# Nanobody substitutions against a DUF3572 family protein

The binder covers a mostly helical surface of a DUF3572 family protein from Sphingorhabdus lutea, where leucine, alanine and methionine side chains lie between charged residues. The binder is a nanobody (VHH), numbered sequentially along its chain.

Target sequence: MTPDLIALQALAWIMSDTPRAERFLAMTGHSADSLRSAIADPSNLAAVINFLENYEPDLIACAEHMGINPMDLVSARHILDGSKNEEGYIC

Starting design: QVQLQESGGGLVQAGGSLRLSCAASGSTSNIISMDWDRQAPGKQRELVATILFLGATLYADSVKGRFTISRDNAKNTVYLQMNSLKPEDTAVYYCNALKRLGPGDYEDYWGQGTQVTVSS

Backbone model:
């Protein structure tokens, strides 16, 4: 699964719970319109995963929902950030 | 390559309801979201509601609690149930599909629009 698809699934999980979705929008400053426009931008998709990384129980629950390892979410975020040449994306 | 056909618009009295439909056909694989946008005369087009491919929904503040977006996955069709309609909801409503062509490569497809007119 590519990094952008990983982040899109994470966003869907975040938005499926109203209190979590409200915290996400408040923390990122997005309106519904601005978030919809941002979906196709890797740095804005990285912010989706950053939200999960700030609260480990959400990161773990999201990964479990998706059937992936929590480290796969972190790896996808590094790729989406466009971070220049870190030694391995996570390692 | 994606064709979108809106239907269900019309004239309705304030407080009434309408249900819009948008059927997608053609190369419909990898559609990651479907939206309803609207444009009133002399105003900019605005997002009304969106539904992501996994079912999560987003709504403009102006329609929350009154409008509901839903999807029939088998038919590649999305619906907009509009309740408690107000004169300010009068607009042309457009369907949009966002298709993923590859990592980081996305394309919007638009329908022709359907008129919704809410009389007081």
């Amino acid at each position: 699964m590519t990094p952008d698809l990983i982040a899109l699934q994470a966003l869907a999980w975040i938005m499926s719970d109203t209190p979590r979705a409200e915290r996400f929008l408040a923390m990122t400053g997005h309106s519904a319109d601005s978030l919809r426009s941002a979906i196709a931008d890797p740095s804005n998709l990285a912010a989706v995963i950053n939200f999960l990384e700030n609260y480990e129980p959400d990161l773990i629950a999201c990964a479990e929902h998706m059937g992936i390892n929590p480290m796969d979410l972190v790896s996808a975020r590094h790729i989406l950030d466009g971070s220049k040449n870190e030694e391995g994306y996570i390692c | 390559q994606v064709q979108l056909q809106e239907s269900g618009g019309g004239l309705v009295q304030a407080g009434g309801s309408l249900r819009l439909s948008c059927a997608a056909s053609g190369s419909t694989s990898n559609i990651i979201s479907m939206d309803w946008d609207r444009q009133a005369p002399g105003k900019q087009r605005e997002l009304v509601a969106t539904i992501l491919f996994l079912g999560a929904t987003l709504y403009a503040d102006s329609v929350k609690g009154r409008f509901t977006i839903s999807r029939d996955n088998a038919k590649n069709t999305v619906y907009l149930q509009m309740n408690s309609l107000k004169p300010e909801d009068t607009a042309v409503y457009y369907c949009n599909a966002l298709k993923r062509l590859g990592p980081g490569d996305y394309e919007d497809y638009w329908g022709q629009g359907t008129q919704v007119t809410v009389s007081s």

At the outset, the binder's CDR2 lies against target L8, Q9, L11, A12, M15 and L35. CDR3 reaches target T2, D4 and L5 near the N-terminus, and residues from CDR1, CDR3 and the framework gather around target R36. All structures here, and every rise or fall in binding, come from computation and have not been checked by experiment. Substitutions are always in the binder, and each mutant is made from and compared with the running best, initially the starting design.

## 1. T50F and L54Q

With T50F and L54Q together in CDR2, computed binding goes up. Binder T50 only grazes target R36, whereas F50 packs against target A32, L35 and R36. Q54 keeps the leucine's contact with target A12 but gives up Q9. Binder L58 also gains target L25 and A32, while binder S33 loses its hydrogen bond to target R36. The ring plausibly fills space that threonine leaves empty, although neither substitution is tested alone. Both enter the running best.

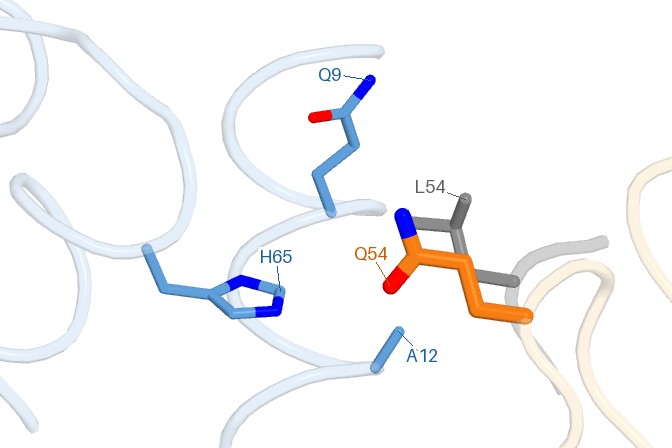
L54Q beside target Q9, A12 and H65, with the old side chain in gray, the new one in orange and target residues in blue. Dashes in these pictures mark polar contacts in a single prediction; the text goes by what most predictions agree on, which may be fewer bonds.

## 2. A56S

A56S, also in CDR2, gives a predicted gain. Serine keeps the alanine's packing on target M15 and adds a hydrogen bond to that residue's backbone, a likely benefit of adding a hydroxyl with little extra bulk. Nearby contacts shift too: binder F50 trades target L35 for I39, and binder D37 forms a salt bridge with target R36. S56 is carried forward.

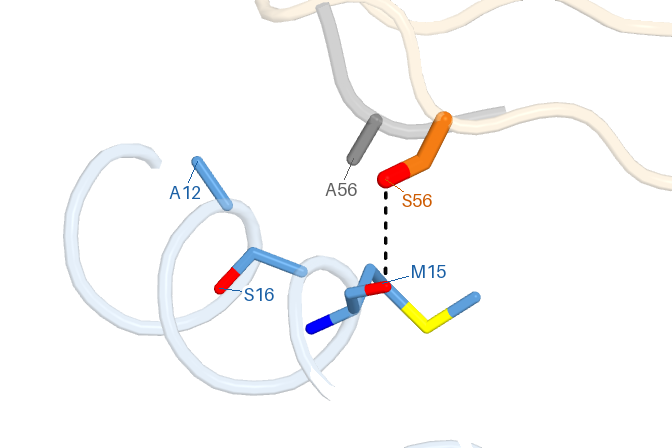
A56S with target A12, M15 and S16.

## 3. F53L, Q54W and R100F

Combining F53L and Q54W in CDR2 with R100F in CDR3 leaves computed binding about the same. Binder F53 packs on target L8, Q9 and A12; L53 lets go of them, and W54 covers that patch instead. F100 lies against target T2, D4 and L5 but cannot make the arginine's hydrogen bond to T2 or salt bridge to D4. Gains and losses may be cancelling, and the running best stays as it is.

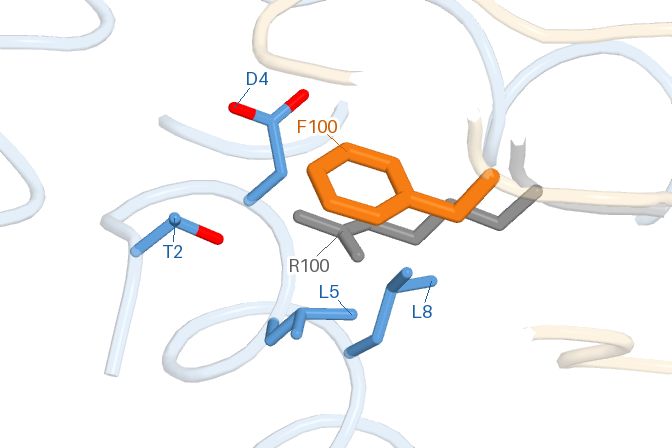
R100F with target T2, D4, L5 and L8.

## 4. D35N and L98I

The pairing of D35N in CDR1 with L98I in CDR3 is computed to be unfavorable. Binder D35 forms a salt bridge with target R36, which the neutral asparagine replaces with a hydrogen bond. I98 keeps the leucine's contact with target I39 and adds R36. Losing the charge pair is the likelier cost, though the branched isoleucine may contribute. Neither is kept.

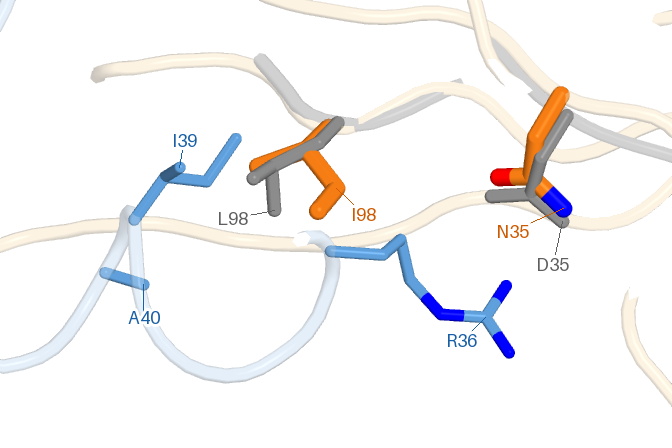
L98I and D35N with target R36, I39 and A40.

## 5. L52E, F53N and S56E

Introducing L52E, F53N and S56E into CDR2 brings a large predicted loss. In the running best, binder L52 packs on target L11 and A12, F53 on target L8, Q9 and A12, and S56 on target M15. The mutant cannot be placed reliably, so its contacts are unknown. Carboxylates would be poor partners for this largely nonpolar helix face, but the cost cannot be assigned to one substitution.

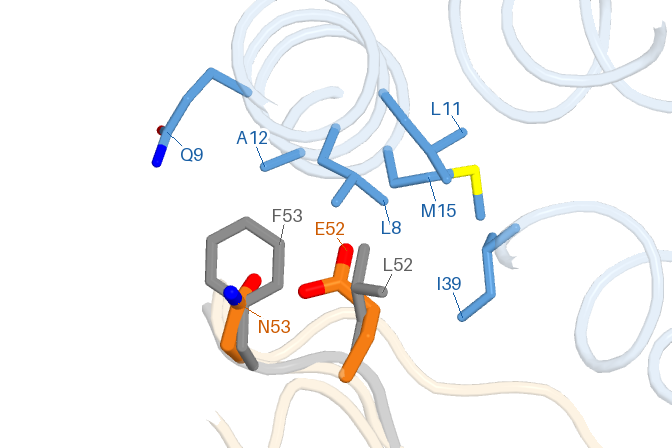
F53N and L52E, overlaid on the earlier design's pose, with target L8, Q9, L11, A12, M15 and I39.

## 6. R100F

R100F on its own is expected to reduce affinity sharply. The phenylalanine still packs on target T2, D4 and L5, but the hydrogen bond to T2 and the salt bridge to D4 are gone. Packing alone seems a poor replacement for those polar contacts. Since mutant 3 carries the same substitution with no net penalty, its CDR2 changes may compensate. The running best keeps R100.

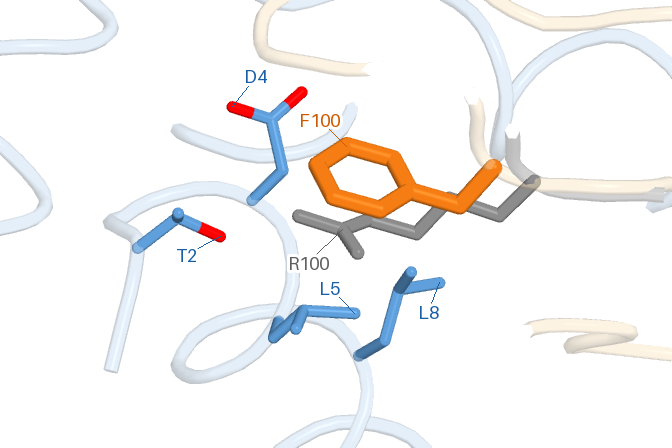
R100F against target T2, D4, L5 and L8.

## 7. Y106F

Y106F in CDR3 makes little difference to computed binding. Removing the hydroxyl removes a hydrogen bond to target D4, while the ring stays on target L8 and A40. That hydrogen bond therefore appears dispensable, perhaps because binder R100 already engages D4. The tyrosine stays.

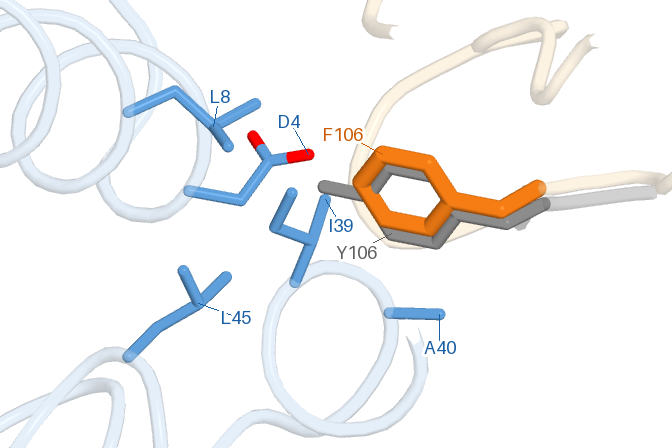
Y106F with target D4, L8, I39, A40 and L45.

## 8. F53N, L58V and Y59P

The CDR2 substitutions F53N, L58V and Y59P are together predicted to be about neutral. N53 makes no lasting contact with the target. The shorter V58 keeps target M15 and A32 but no longer reaches L25 or L35, and position 59 only brushes target A32 as either residue. Binder F50 picks up target L35 and binder Q54 picks up target Q9, possibly offsetting the losses. None is adopted, but the result suggests that F53N alone does not explain mutant 5.

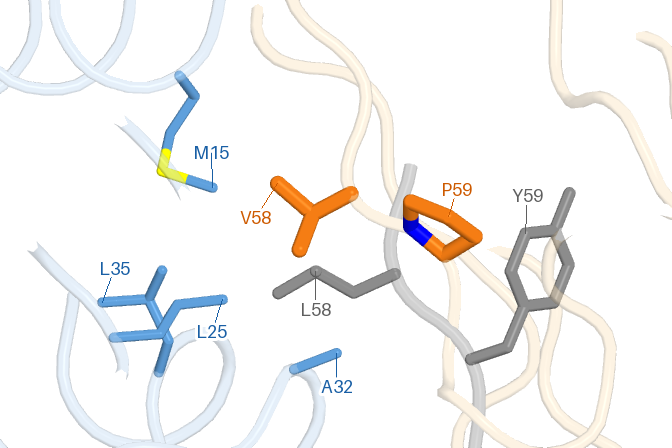
L58V and Y59P with target M15, L25, A32 and L35.

## 9. F50V

Computed binding goes down steeply with F50V in CDR2. Binder F50 packs on target R36 and I39, and with valine the model finds no dependable binding mode. Valine is hydrophobic too, but is about the size of the original threonine, so this site probably needs the reach and broad face of the ring. F50 stays.

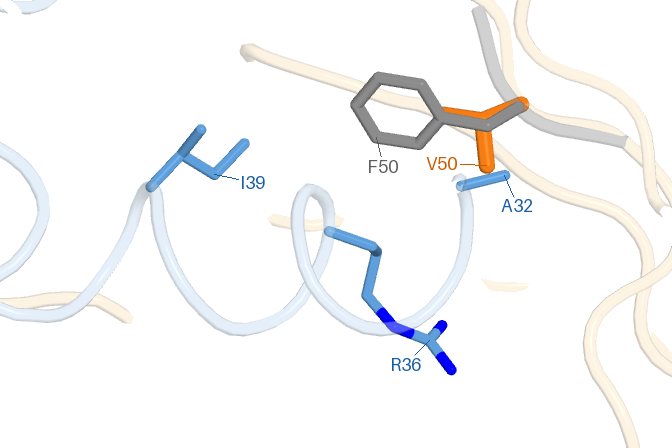
F50V, overlaid on the earlier design's pose, with target A32, R36 and I39.

## 10. S33F, R100K and Y106T

S33F in CDR1, with R100K and Y106T in CDR3, is computed to be strongly unfavorable. The mutant's placement is too uncertain to read contacts from. Binder S33 sits at the fringe of target I39, where a phenylalanine might crowd the interface. Lysine keeps the charge of R100 but not its hydrogen-bonding geometry, and threonine lacks the ring that Y106 lays on target L8 and A40. Any of these could contribute, and all are dropped.

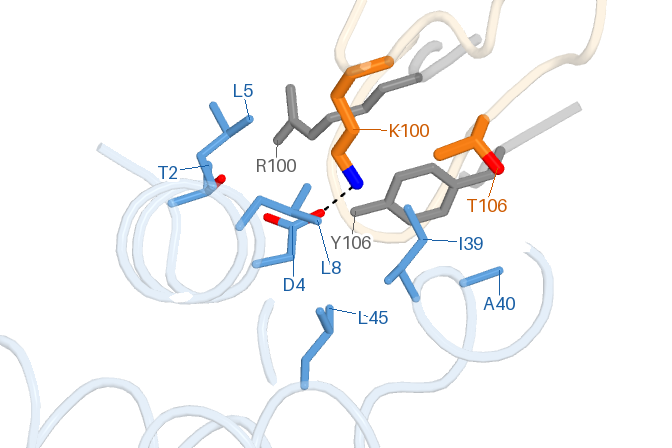
R100K and Y106T with target T2, D4, L5, L8, I39, A40 and L45.

## 11. E107K

The charge reversal E107K in CDR3 leaves predicted affinity essentially unchanged. Neither side chain makes a persistent contact with the target, which probably explains the tolerance. Neighboring binder D108 gains a salt bridge to target R36 without an evident net benefit, and E107 is retained.

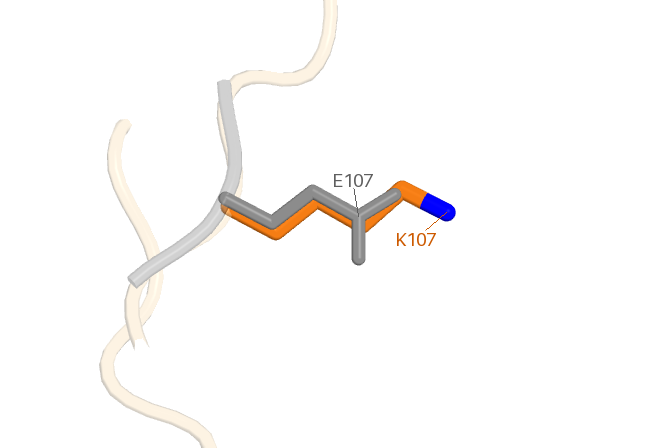
E107K, with no target residue close enough to be drawn.

## 12. F50R, N96T and P103D

A large predicted loss follows F50R in CDR2 combined with N96T and P103D in CDR3. No reliable complex emerges. In the running best, binder F50 packs on target R36 and I39, N96 lies just within reach of target R36, and P103 rests on target T2. Arginine at 50 would remove the ring and put like charges together, and aspartate at 103 could face repulsion from target D4, but these explanations are not separated. The mutant is set aside.

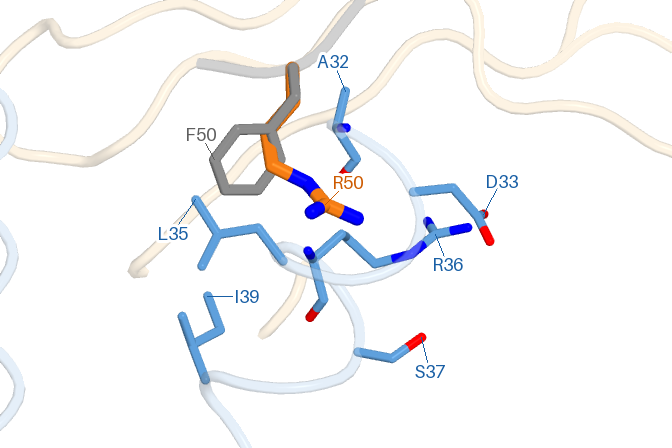
F50R, overlaid on the earlier design's pose, with target A32, D33, L35, R36, S37 and I39.

## 13. Y106D

With Y106D in CDR3, computed binding drops sharply. The tyrosine packs on target L8 and A40 and hydrogen-bonds to D4; the aspartate mutant has no well-defined position on the target. Given that phenylalanine is tolerated, the likely causes are loss of the ring and a new negative charge near target D4. Y106 remains.

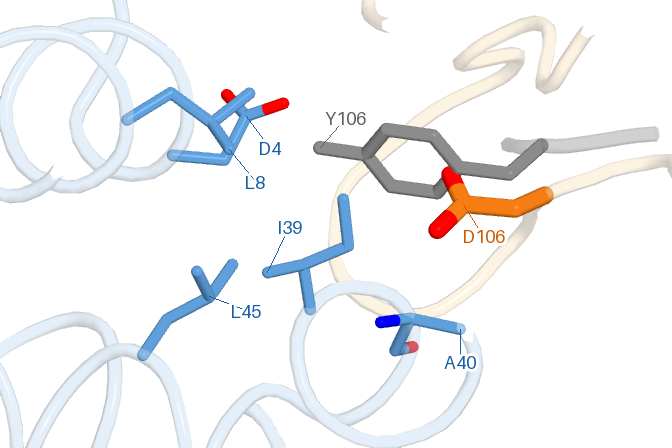
Y106D with target D4, L8, I39, A40 and L45.

## 14. S56F, R100I and Y106W

S56F in CDR2, with R100I and Y106W in CDR3, is expected to reduce affinity greatly. The new contacts cannot be modelled with confidence. F56 cannot reproduce the serine's hydrogen bond to the target M15 backbone, I100 cannot form a salt bridge with target D4, and W106 asks for more room than tyrosine. The mutant is not kept, and it leaves open whether tryptophan alone would fit.

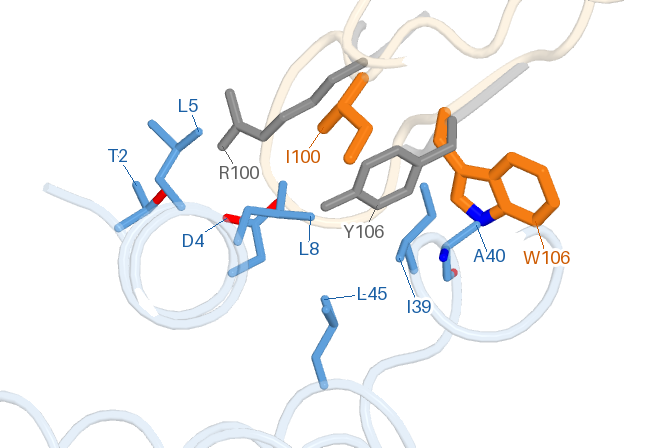
Y106W and R100I, overlaid on the earlier design's pose, with target T2, D4, L5, L8, I39, A40 and L45.

## 15. L98F

For L98F in CDR3, computed binding holds roughly level. The ring extends the leucine's contact with target I39 to R36 and A40. Around target R36, binder N96 gains a hydrogen bond and D108 a salt bridge, while binder D35 loses its packing and D37 its salt bridge. The larger side chain seems to redistribute contacts more than improve them, so L98 stays.

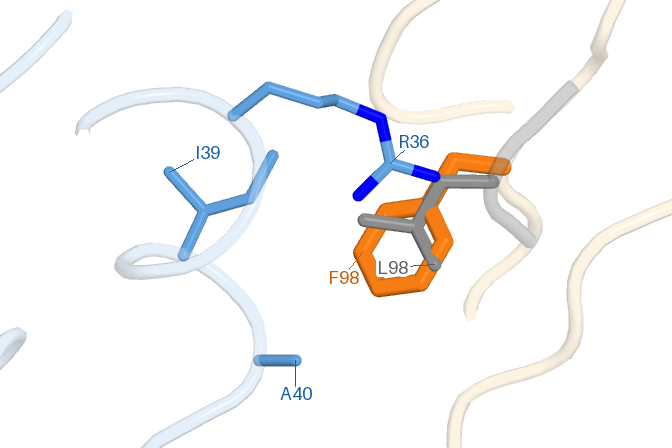
L98F with target R36, I39 and A40.

## 16. F53S, N96D and G104R

F53S in CDR2, with N96D and G104R in CDR3, is expected to enhance affinity. Binder N96 hardly engages target R36, but D96 forms a salt bridge with it, while that from binder D37 is lost. S53 gives up the packing on target L8, Q9 and A12. Position 104 loses a backbone hydrogen bond to target D4, and its arginine only skims target P42 and S83. The new charge pair is the most plausible source of the gain, although it is not isolated. All three join the running best.

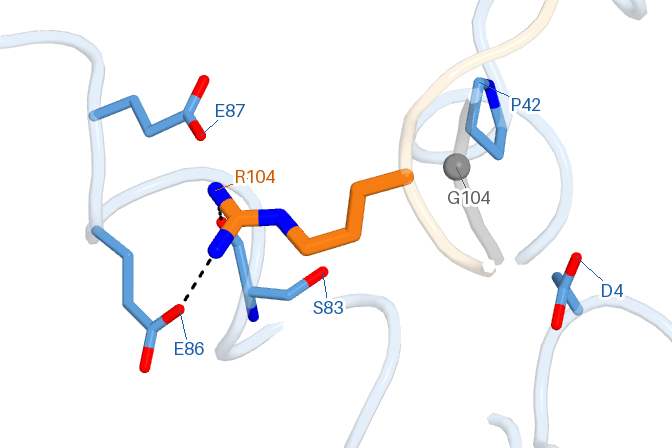
G104R with target D4, P42, S83, E86 and E87.

## 17. D35Q

D35Q in CDR1 produces a large predicted loss. Glutamine still packs on target R36 but forms no salt bridge, and binder L47 and L98 lose their contacts with that arginine. Together with mutant 4, this suggests that an amide cannot stand in for the carboxylate, even with binder D96 present. D35 is retained.

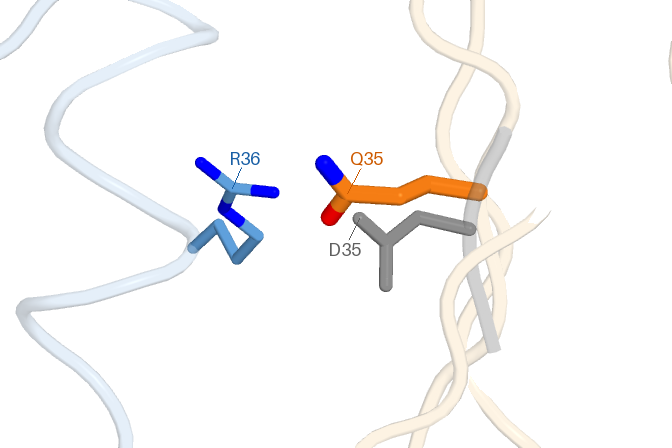
D35Q with target R36.

## The final design and what the target wants

The best design overall is mutant 16, which carries T50F, F53S, L54Q, A56S, N96D and G104R. Its predicted binding is far better than that of the starting design, and its interface is modelled with confidence.

Final design: QVQLQESGGGLVQAGGSLRLSCAASGSTSNIISMDWDRQAPGKQRELVAFILSQGSTLYADSVKGRFTISRDNAKNTVYLQMNSLKPEDTAVYYCDALKRLGPRDYEDYWGQGTQVTVSS

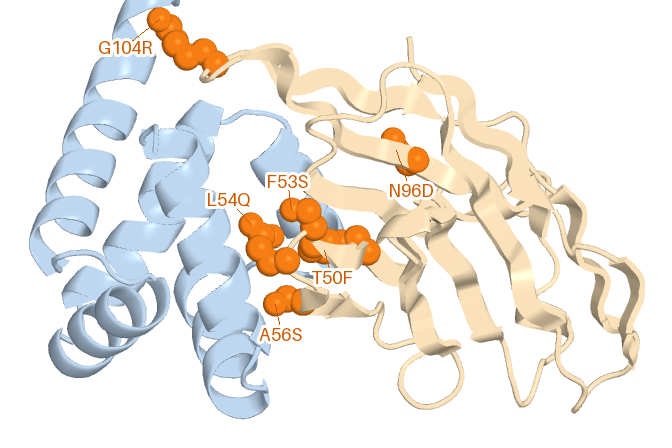
The whole final complex, with the target in pale blue, the binder in pale orange and side chains that differ from the start as orange spheres.

The predictions favor acidic side chains around target R36. Binder D35, D96 and D108 form salt bridges with it, and the evidence is clearest for D35. Binder L47, F50 and L98 pack against the same arginine. Position 50, which also covers target M15 and L35, favors a large aromatic residue.

At target T2 and D4, the predictions favor arginine at binder position 100. Position 106 favors a tyrosine or phenylalanine ring over target L8 and A40, with the hydroxyl optional. Along target L11, A12 and M15, the favored arrangement is a nonpolar L52 and a small S56 able to hydrogen-bond to the helix backbone. Binder position 107 tolerates charge reversal, and position 53 can lose its ring, at least alongside other substitutions.

The changes that the predictions disfavor are neutralizing binder D35, shrinking F50, replacing R100 with a nonpolar residue without compensation, and putting an acid at 106. Glutamates on the nonpolar CDR2 contact face also look risky, though they are tested only in combination.